The site on this flavin reductase family protein posed an awkward chemical problem: an exposed strand beside a glycine-rich loop, dotted with charges and offering few large hydrophobic side chains. A binder had to satisfy backbone and charged groups that water already solvated well. All structures and binding effects described here were inferred by computation, and none was observed experimentally.

Target sequence: MSGTRVELDQDALANARALRDAFGCFTTGVTVVTALCPEGRKLGFTVNSFASVSLDPPLALICVDLNSFSLQGLEASGAFVVNVLHADQQALARQFVQRDDDRFAGVGLETWGTGAPIIDDCMANFECRISQAFDAGDHRVIVGEILRVRFDPAHEPLVYLQGRFRKVHVDDE

Starting minibinder sequence: GKYLVYEVENYLIKVRIWLMESGKYWAVRAAIIDKKTGEEAYSKEYSWPKDDPNLEQKIEEFIQRVIEEVEQ

Modelled complex:
């Protein structure tokens, strides 16, 4: 089924699946965004809409569907962590896509200054305070001021491309 | 749940052990509290299936690793 070029005219753009497939051609990492609700419940959900925004001040963004059950709790917490997954964490990515009461089961966690959960053994963790949020179409863009970072460049990244988890092949050079 | 407290140098390690909402997992959280400020400096948490045959040993090892980390 590969090899056939797809073109979407204006009418075909109403088909959200077709547009999502086109976006899927842009390779991303995979993250789990985590937060702590004011009532003490942990939130976590898999996100690939993470982007760097600024170095000074240090800013990043995520985009969250307005219909997400996690959005209200995320914003009420005022803080979140972007947990960048490595290649051997596919199961973790799937765990945070599913709606499960024990979503954090078997997940090693720590906390830093904000109290938002930080997932152990990730490729990178960005602890953020929400600095700005605004709606753009059917999503909310949430800009976070990065407060603290941990990263481990020895890990291989988990990759998302064309709707699938992939691994990077790195040449020996 | 169960609560334990350890004192290590300038820190308290407050451990909470509880059954997670589904009733299927035991969770352990160790909070490291700076004794001078009373504030949590950081925490560690993990969970295991309640029917894990080595559950008690895994909990003890987790707590010991946190204690050793604070001592460094």
């Amino acid at each position: 089924m590969s090899g056939t070029r797809v073109e979407l005219d204006q009418d075909a753009l109403a088909n959200a699946r077709a547009l999502r497939d086109a976006f899927g051609c842009f390779t991303t990492g995979v993250t789990v965004v985590t937060a702590l609700c004011p009532e003490g419940r942990k939130l976590g959900f898999t996100v690939n809409s993470f982007a760097s925004v600024s170095l000074d001040p240090p800013l990043a963004l995520i985009c969250v569907d307005l219909n997400s059950f996690s959005l209200q709790g995320l914003e009420a917490s005022g803080a979140f962590v972007v947990n960048v997954l490595h290649a051997d964490q596919q199961a973790l990515a799937r765990q945070f896509v599913q709606r499960d009461d024990d979503r954090f089961a078997g997940v090693g966690l720590e906390t830093w200054g904000t109290g938002a959960p930080i997932i152990d053994d990730c490729m990178a963790n960005f602890e953020c305070r929400i600095s700005q949020a605004f709606d753009a179409g059917d999503h909310r863009v949430i800009v976070g001021e990065i407060l603290r970072v941990r990263f481990d460049p020895a890990h291989e990244p988990l990759v998302y491309l064309q709707g699938r988890f992939r691994k990077v092949h790195v040449d020996d050079e | 749940g169960k609560y334990l407290v350890y004192e290590v140098e300038n820190y308290l390690i407050k451990v909470r052990i509880w059954l997670m909402e589904s009733g299927k997992y035991w969770a352990v959280r160790a909070a490291i509290i700076d004794k001078k400020t009373g504030e949590e400096a950081y925490s560690k948490e993990y969970s295991w299936p309640k029917d894990d045959p080595n559950l008690e040993q895994k909990i003890e090892e987790f707590i010991q690793r946190v204690i050793e980390e604070v001592e460094q």

In the starting model, the binder's fourth strand paired with target Leu109 and Thr111, while binder Met20, Ser22 and Tyr25 met the target loop around Asp102. Each mutant was compared with its parent, the best design up to that point.

## Mutant 1: Glu69Arg

When Glu69Arg was introduced into the binder's helix, predicted binding improved. Neither side chain touched the target steadily. Elsewhere, binder Tyr42 gained packing and a hydrogen bond with target Glu110, and binder Lys44 formed a salt bridge with target Asp120. The charge reversal may have suited this acidic patch. This mutant became the parent.

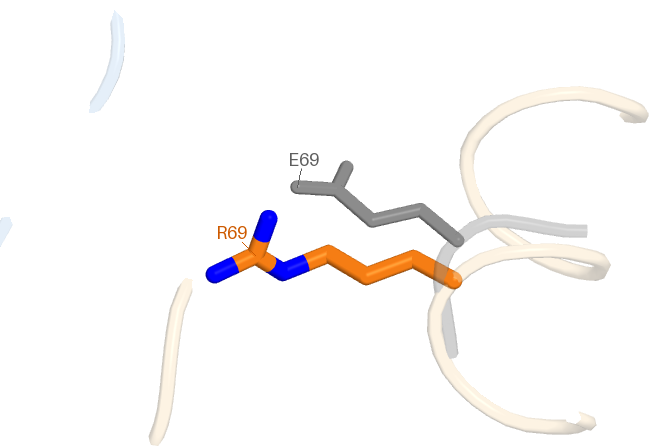
Glu69Arg, with the old side chain gray and the new one orange; target residues, blue in close-ups, are too distant to appear here. The close-ups each come from a single predicted structure, whose polar contacts are dashed; the discussion ignores those that don't recur across predictions.

## Mutant 2: Met20Ser

The Met20Ser variant was predicted to bind less avidly than the parent. Methionine in this binder loop had packed against target Asp102 and Ala105, whereas serine only grazed Asp102. It was probably too short to cover that surface, and Met20 stayed.

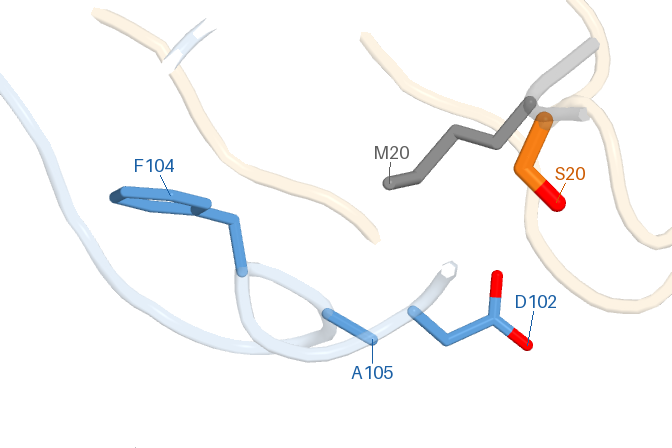
Met20Ser beside target Asp102, Phe104 and Ala105.

## Mutant 3: Glu40Ala and Glu45Pro

Under Glu40Ala and Glu45Pro, predicted affinity fell steeply, and the complex could not be modelled reliably. The binder's loop residue Glu40 had hydrogen-bonded to target Thr111. Its strand residue Glu45 had formed a salt bridge with target Lys42 and paired backbones with target Leu109. Proline lacks an amide hydrogen and distorts strands, making it the likelier culprit, though untested alone. Both swaps were dropped.

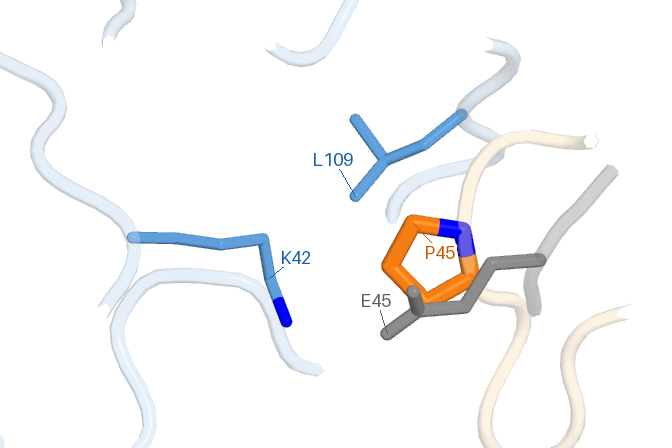
Glu45Pro laid onto the parent's pose, near target Lys42 and Leu109.

## Mutant 4: Tyr42Asn and Ser43Lys

My read on Tyr42Asn with Ser43Lys, both in the binder's pairing strand, was a predicted loss of affinity. Asparagine kept a hydrogen bond to target Glu110 but lacked the ring's packing. Lysine preserved backbone pairing with target Thr111 and packed against it, without serine's side-chain bond. Like charges also drew close: binder Glu21 to target Asp101, and binder Arg29 to target Lys42. Any of these could have contributed, and the parent stood.

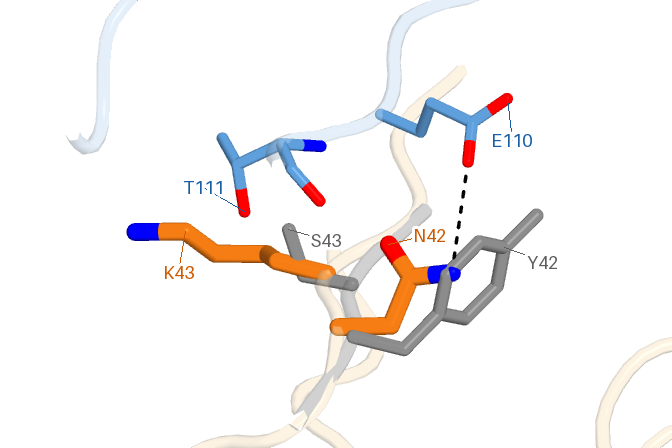
Tyr42Asn and Ser43Lys opposite target Glu110 and Thr111.

## Mutant 5: Glu21Lys and Glu40Leu

With Glu21Lys and Glu40Leu in the binder's loops, predicted binding held steady. Position 21 traded a salt bridge with target Arg41 for packing on target Asp101 and a backbone hydrogen bond to target Asp102. Leucine could not reproduce Glu40's hydrogen bond to target Thr111. Binder Lys44 meanwhile replaced Tyr42 as the partner of target Glu110. Gains and losses perhaps cancelled, and neither swap was kept.

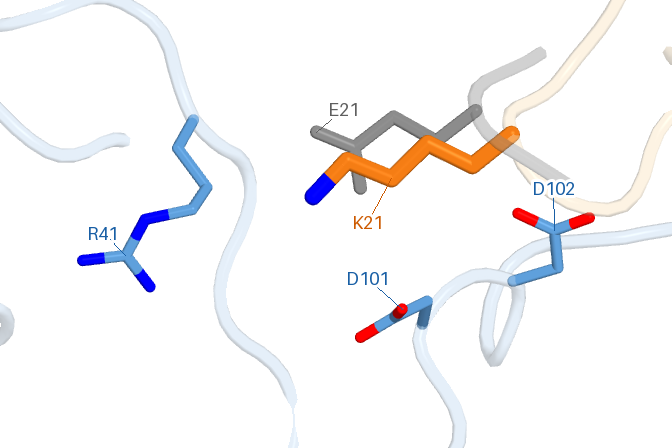
Glu21Lys among target Arg41, Asp101 and Asp102.

## Mutant 6: Arg29Tyr and Tyr46Phe

The Arg29Tyr and Tyr46Phe variant was expected to bind more weakly. Position 29, on the binder's third strand, lost its faint contact with target Thr111. On the pairing strand, Phe46 still covered target Gly106, Val107 and Gly108, but had no hydroxyl for the Gly106 backbone. Binder Tyr42 also lost its hydrogen bond to target Glu110. The cost could not be assigned to either swap, and both were discarded.

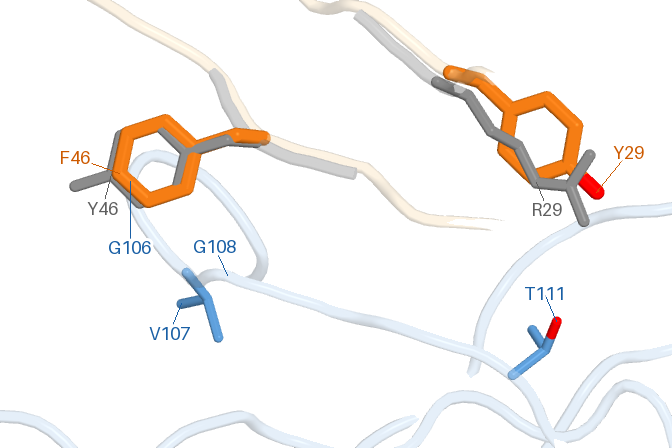
Arg29Tyr and Tyr46Phe with target Gly106, Val107, Gly108 and Thr111.

## Mutant 7: Glu9Pro, Arg16Glu and Tyr46Phe

Under Glu9Pro, Arg16Glu and Tyr46Phe, computed affinity hardly moved. Binder positions 9, in a loop, and 16, on the second strand, had no lasting target contact before or after. The hydrogen bonds from binder positions 46 and 42 disappeared as in mutant 6, suggesting they were dispensable unless the other swaps compensated. The parent was unchanged.

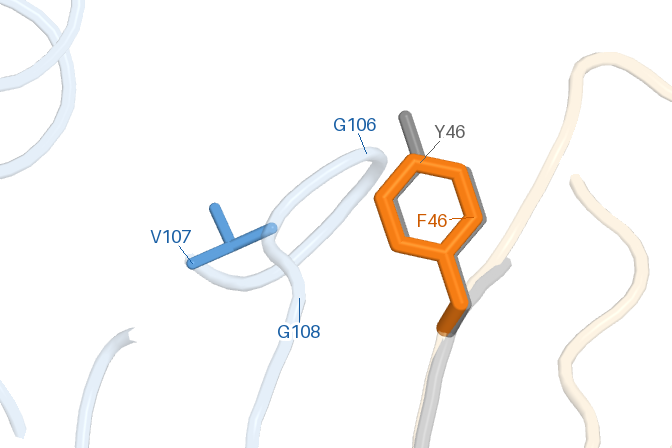
Tyr46Phe against target Gly106, Val107 and Gly108.

## Mutant 8: Ser22Asp and Ser43Ile

I read Ser22Asp with Ser43Ile as a large predicted loss of affinity, with no trustworthy bound structure. Binder Ser22 had hydrogen-bonded to target Asp102, where another carboxylate would likely be repelled. Isoleucine removed the hydroxyl that binder Ser43 had offered target Thr111. Either swap could have been responsible, and both serines stayed.

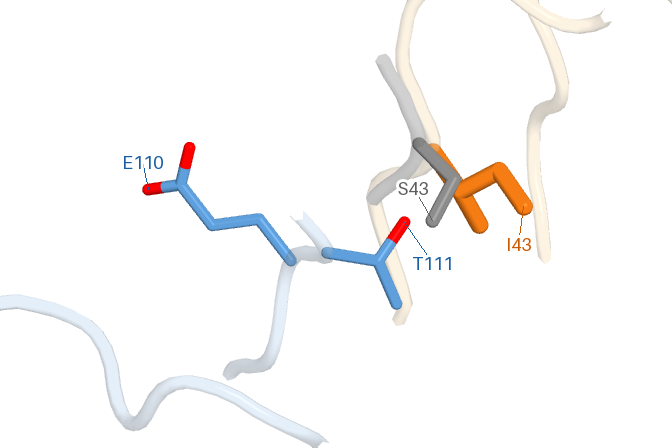
Ser43Ile near target Glu110 and Thr111.

## Mutant 9: Glu40Asp and Ser47Lys

When Glu40Asp and Ser47Lys entered the parent, predicted binding declined sharply and the binder's placement became uncertain. Aspartate shortened the side chain that had reached target Thr111. Binder Ser47, on the pairing strand, had hydrogen-bonded to the target Gly106 backbone, where lysine may have been too bulky. The effects were not separated, and neither swap survived.

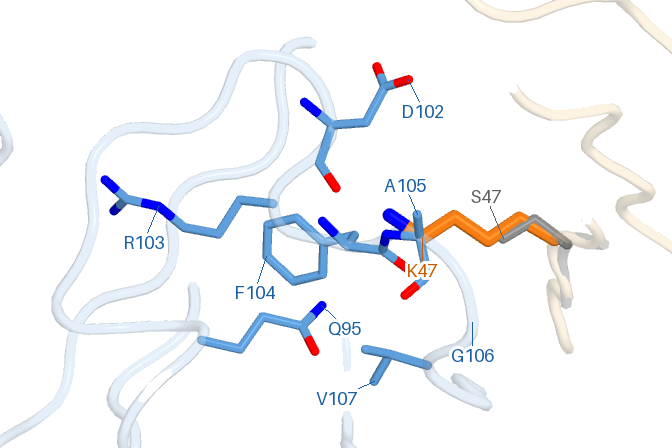
Ser47Lys laid onto the parent's pose, beside target Gln95 and the stretch from Asp102 to Val107.

## Mutant 10: Met20Trp and Tyr46His

The Met20Trp and Tyr46His variant was predicted to bind more avidly. The broad indole kept methionine's contacts with target Asp102 and Ala105 and also reached target Phe104. Histidine gave up target Gly106 and Val107, but packed on Gly108 and hydrogen-bonded to its backbone. Binder Lys44 and Arg69 both formed salt bridges with target Glu110, while binder Tyr42 lost its hydrogen bond there. Extra coverage at position 20 fitted the lesson of Met20Ser, but neither swap was isolated. Both entered the new parent.

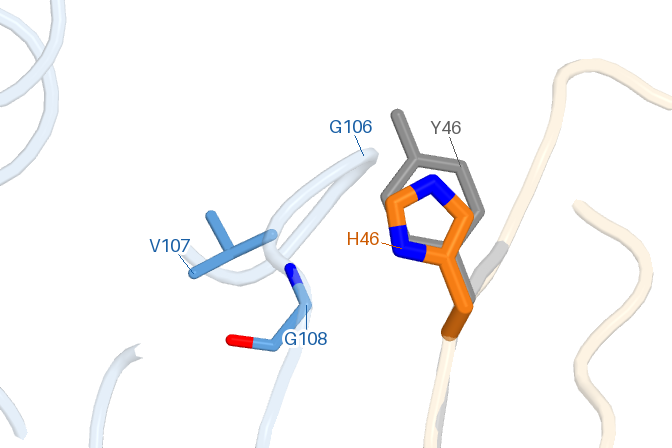
Tyr46His beside target Gly106, Val107 and Gly108.

## Mutant 11: Arg16Tyr, Ile32Val and Glu40Gln

Under Arg16Tyr, Ile32Val and Glu40Gln, predicted affinity went up. Binder strand positions 16 and 32 made no persistent target contact. Glu40 had only brushed target Thr111 in this parent, and glutamine restored a hydrogen bond, although binder Arg29 came near the like-charged target Lys42. A neutral amide may have suited the acidic neighbourhood, but the credit could not be divided. All three swaps were carried forward.

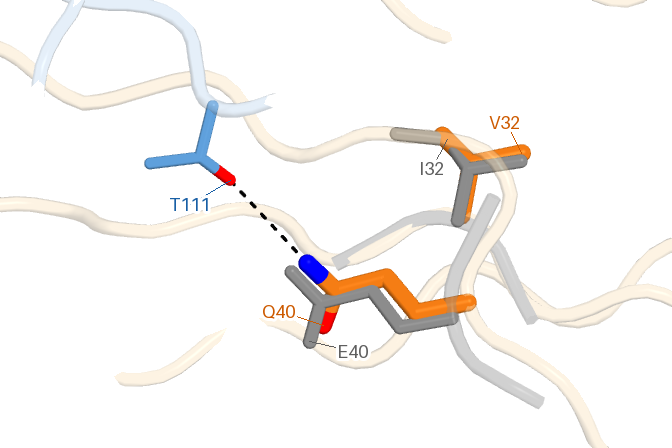
Glu40Gln and Ile32Val, with target Thr111.

## Mutant 12: Arg69Glu

My read on the reversion Arg69Glu was a steep drop in predicted affinity. Binder Arg69 had formed a salt bridge with target Glu110, while glutamate found no steady partner. This single swap supported the idea that the helix needed positive charge facing that carboxylate. Arginine stayed.

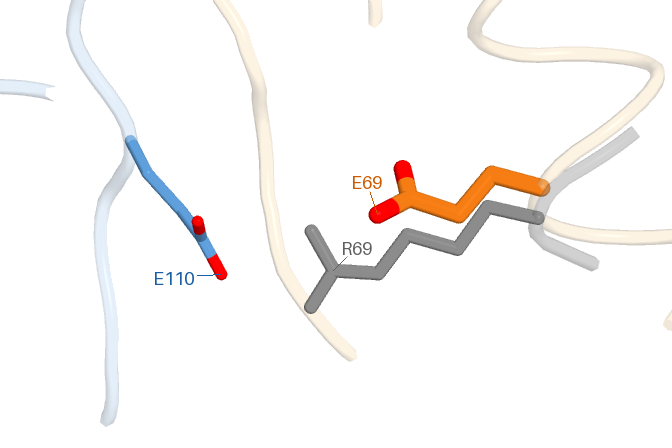
Arg69Glu near target Glu110.

## Mutant 13: Glu45Phe and His46Phe

Once Glu45Phe and His46Phe were introduced, modelled binding weakened. Phe45 retained pairing and packing with target Leu109 but lost the salt bridge to target Lys42. Phe46 spread over target Gly106 to Gly108, where histidine had by then only packed on Gly108. Target Asp102 gained a hydrogen bond from binder Tyr25 but lost Ser22's bond and Trp20's packing, and binder Arg69 approached target Arg150. The added packing apparently did not repay these costs, and the parent stood.

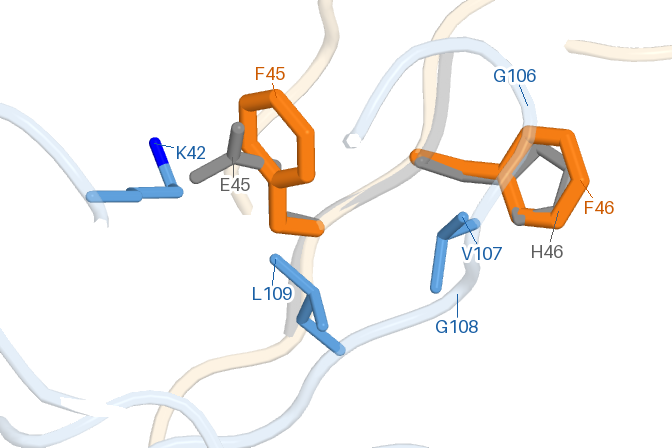
Glu45Phe and His46Phe with target Lys42 and Gly106 through Leu109.

## Mutant 14: Tyr25Phe, Gln40Met and Arg69Ser

The Tyr25Phe, Gln40Met and Arg69Ser variant was expected to bind far less avidly. Phe25, on the binder's third strand, packed on target Asp102 and Ala105 as tyrosine had. Methionine exchanged the hydrogen bond to target Thr111 for glancing contacts with it and Trp112. Serine lost the salt bridge to target Glu110, a plausible major cost given mutant 12. None was kept.

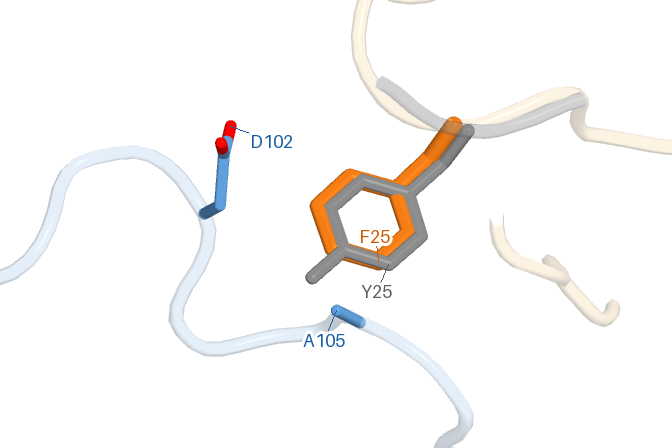
Tyr25Phe against target Asp102 and Ala105.

## Mutant 15: Arg69Lys

Under Arg69Lys, computed affinity went down. Lysine preserved the charge but only skimmed target Glu110. Arginine's longer reach and broad guanidinium probably mattered as well, and it was retained.

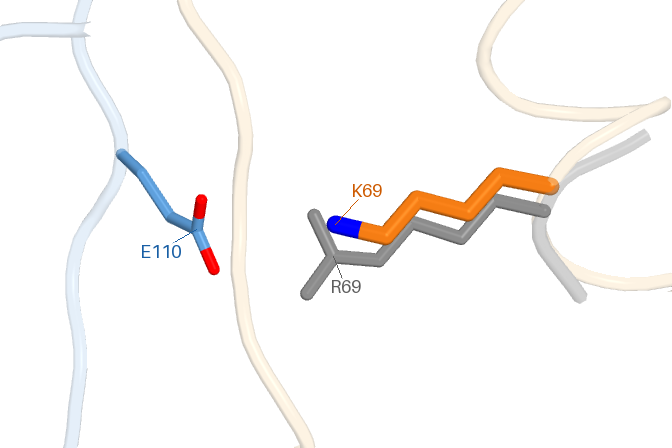
Arg69Lys near target Glu110.

## Mutant 16: Tyr25Phe and Glu45Arg

I took Tyr25Phe with Glu45Arg as a severe loss of modelled affinity, and no dependable complex emerged. Arginine put a positive charge where binder Glu45 had paired with target Lys42, so repulsion seemed likely. Phe25 had kept its packing in mutant 14, but both designs containing it fared poorly, so it could not be cleared. Both swaps were dropped.

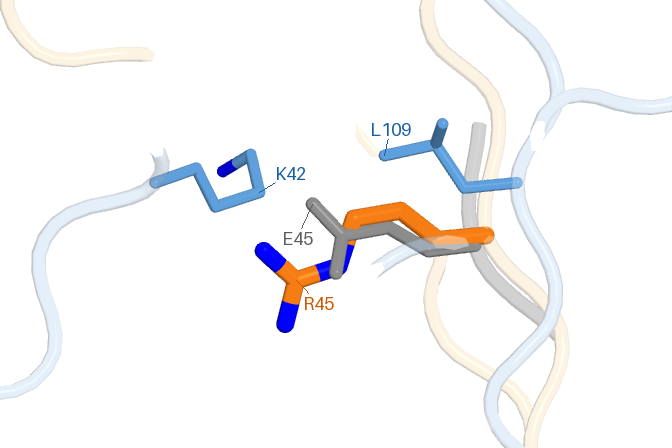
Glu45Arg near target Lys42 and Leu109.

## What the predictions favored

Mutant 11 was the best design, carrying Arg16Tyr, Met20Trp, Ile32Val, Glu40Gln, Tyr46His and Glu69Arg. It had a confidently modelled interface and was predicted to bind far better than the start.

Final sequence: GKYLVYEVENYLIKVYIWLWESGKYWAVRAAVIDKKTGEQAYSKEHSWPKDDPNLEQKIEEFIQRVIERVEQ

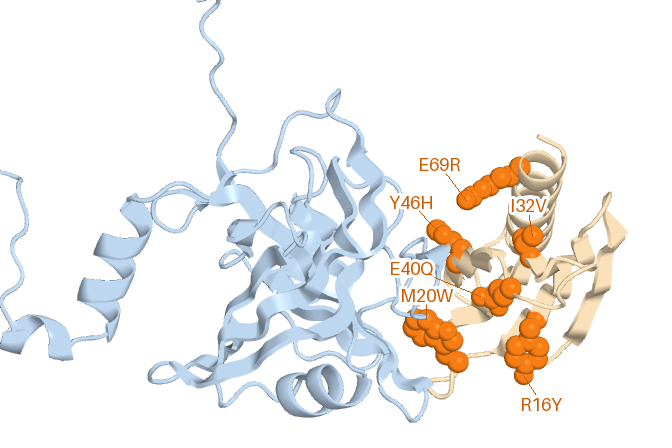
The final complex, with the target pale blue, the binder pale orange and side chains differing from the start as orange spheres.

The predictions favored an intact binder strand pairing with target Leu109 and Thr111, supported by complementary charges: Glu45 facing target Lys42, Lys44 between target Glu110 and Asp120, and Arg69 reaching Glu110. Single swaps most directly supported arginine at 69 and a large side chain at 20, where tryptophan covered target Asp102, Phe104 and Ala105 alongside Tyr25.

With less certainty, they favored small hydroxyl-bearing residues at binder positions 22, 43 and 47, glutamine at 40 for target Thr111, and a flat ring such as histidine at 46 against target Gly108. They argued against shrinking position 20 or replacing Arg69, even with lysine, and, from combined swaps, against proline in the pairing strand, bulk at the serine positions, and like charges facing target Lys42 or Asp102.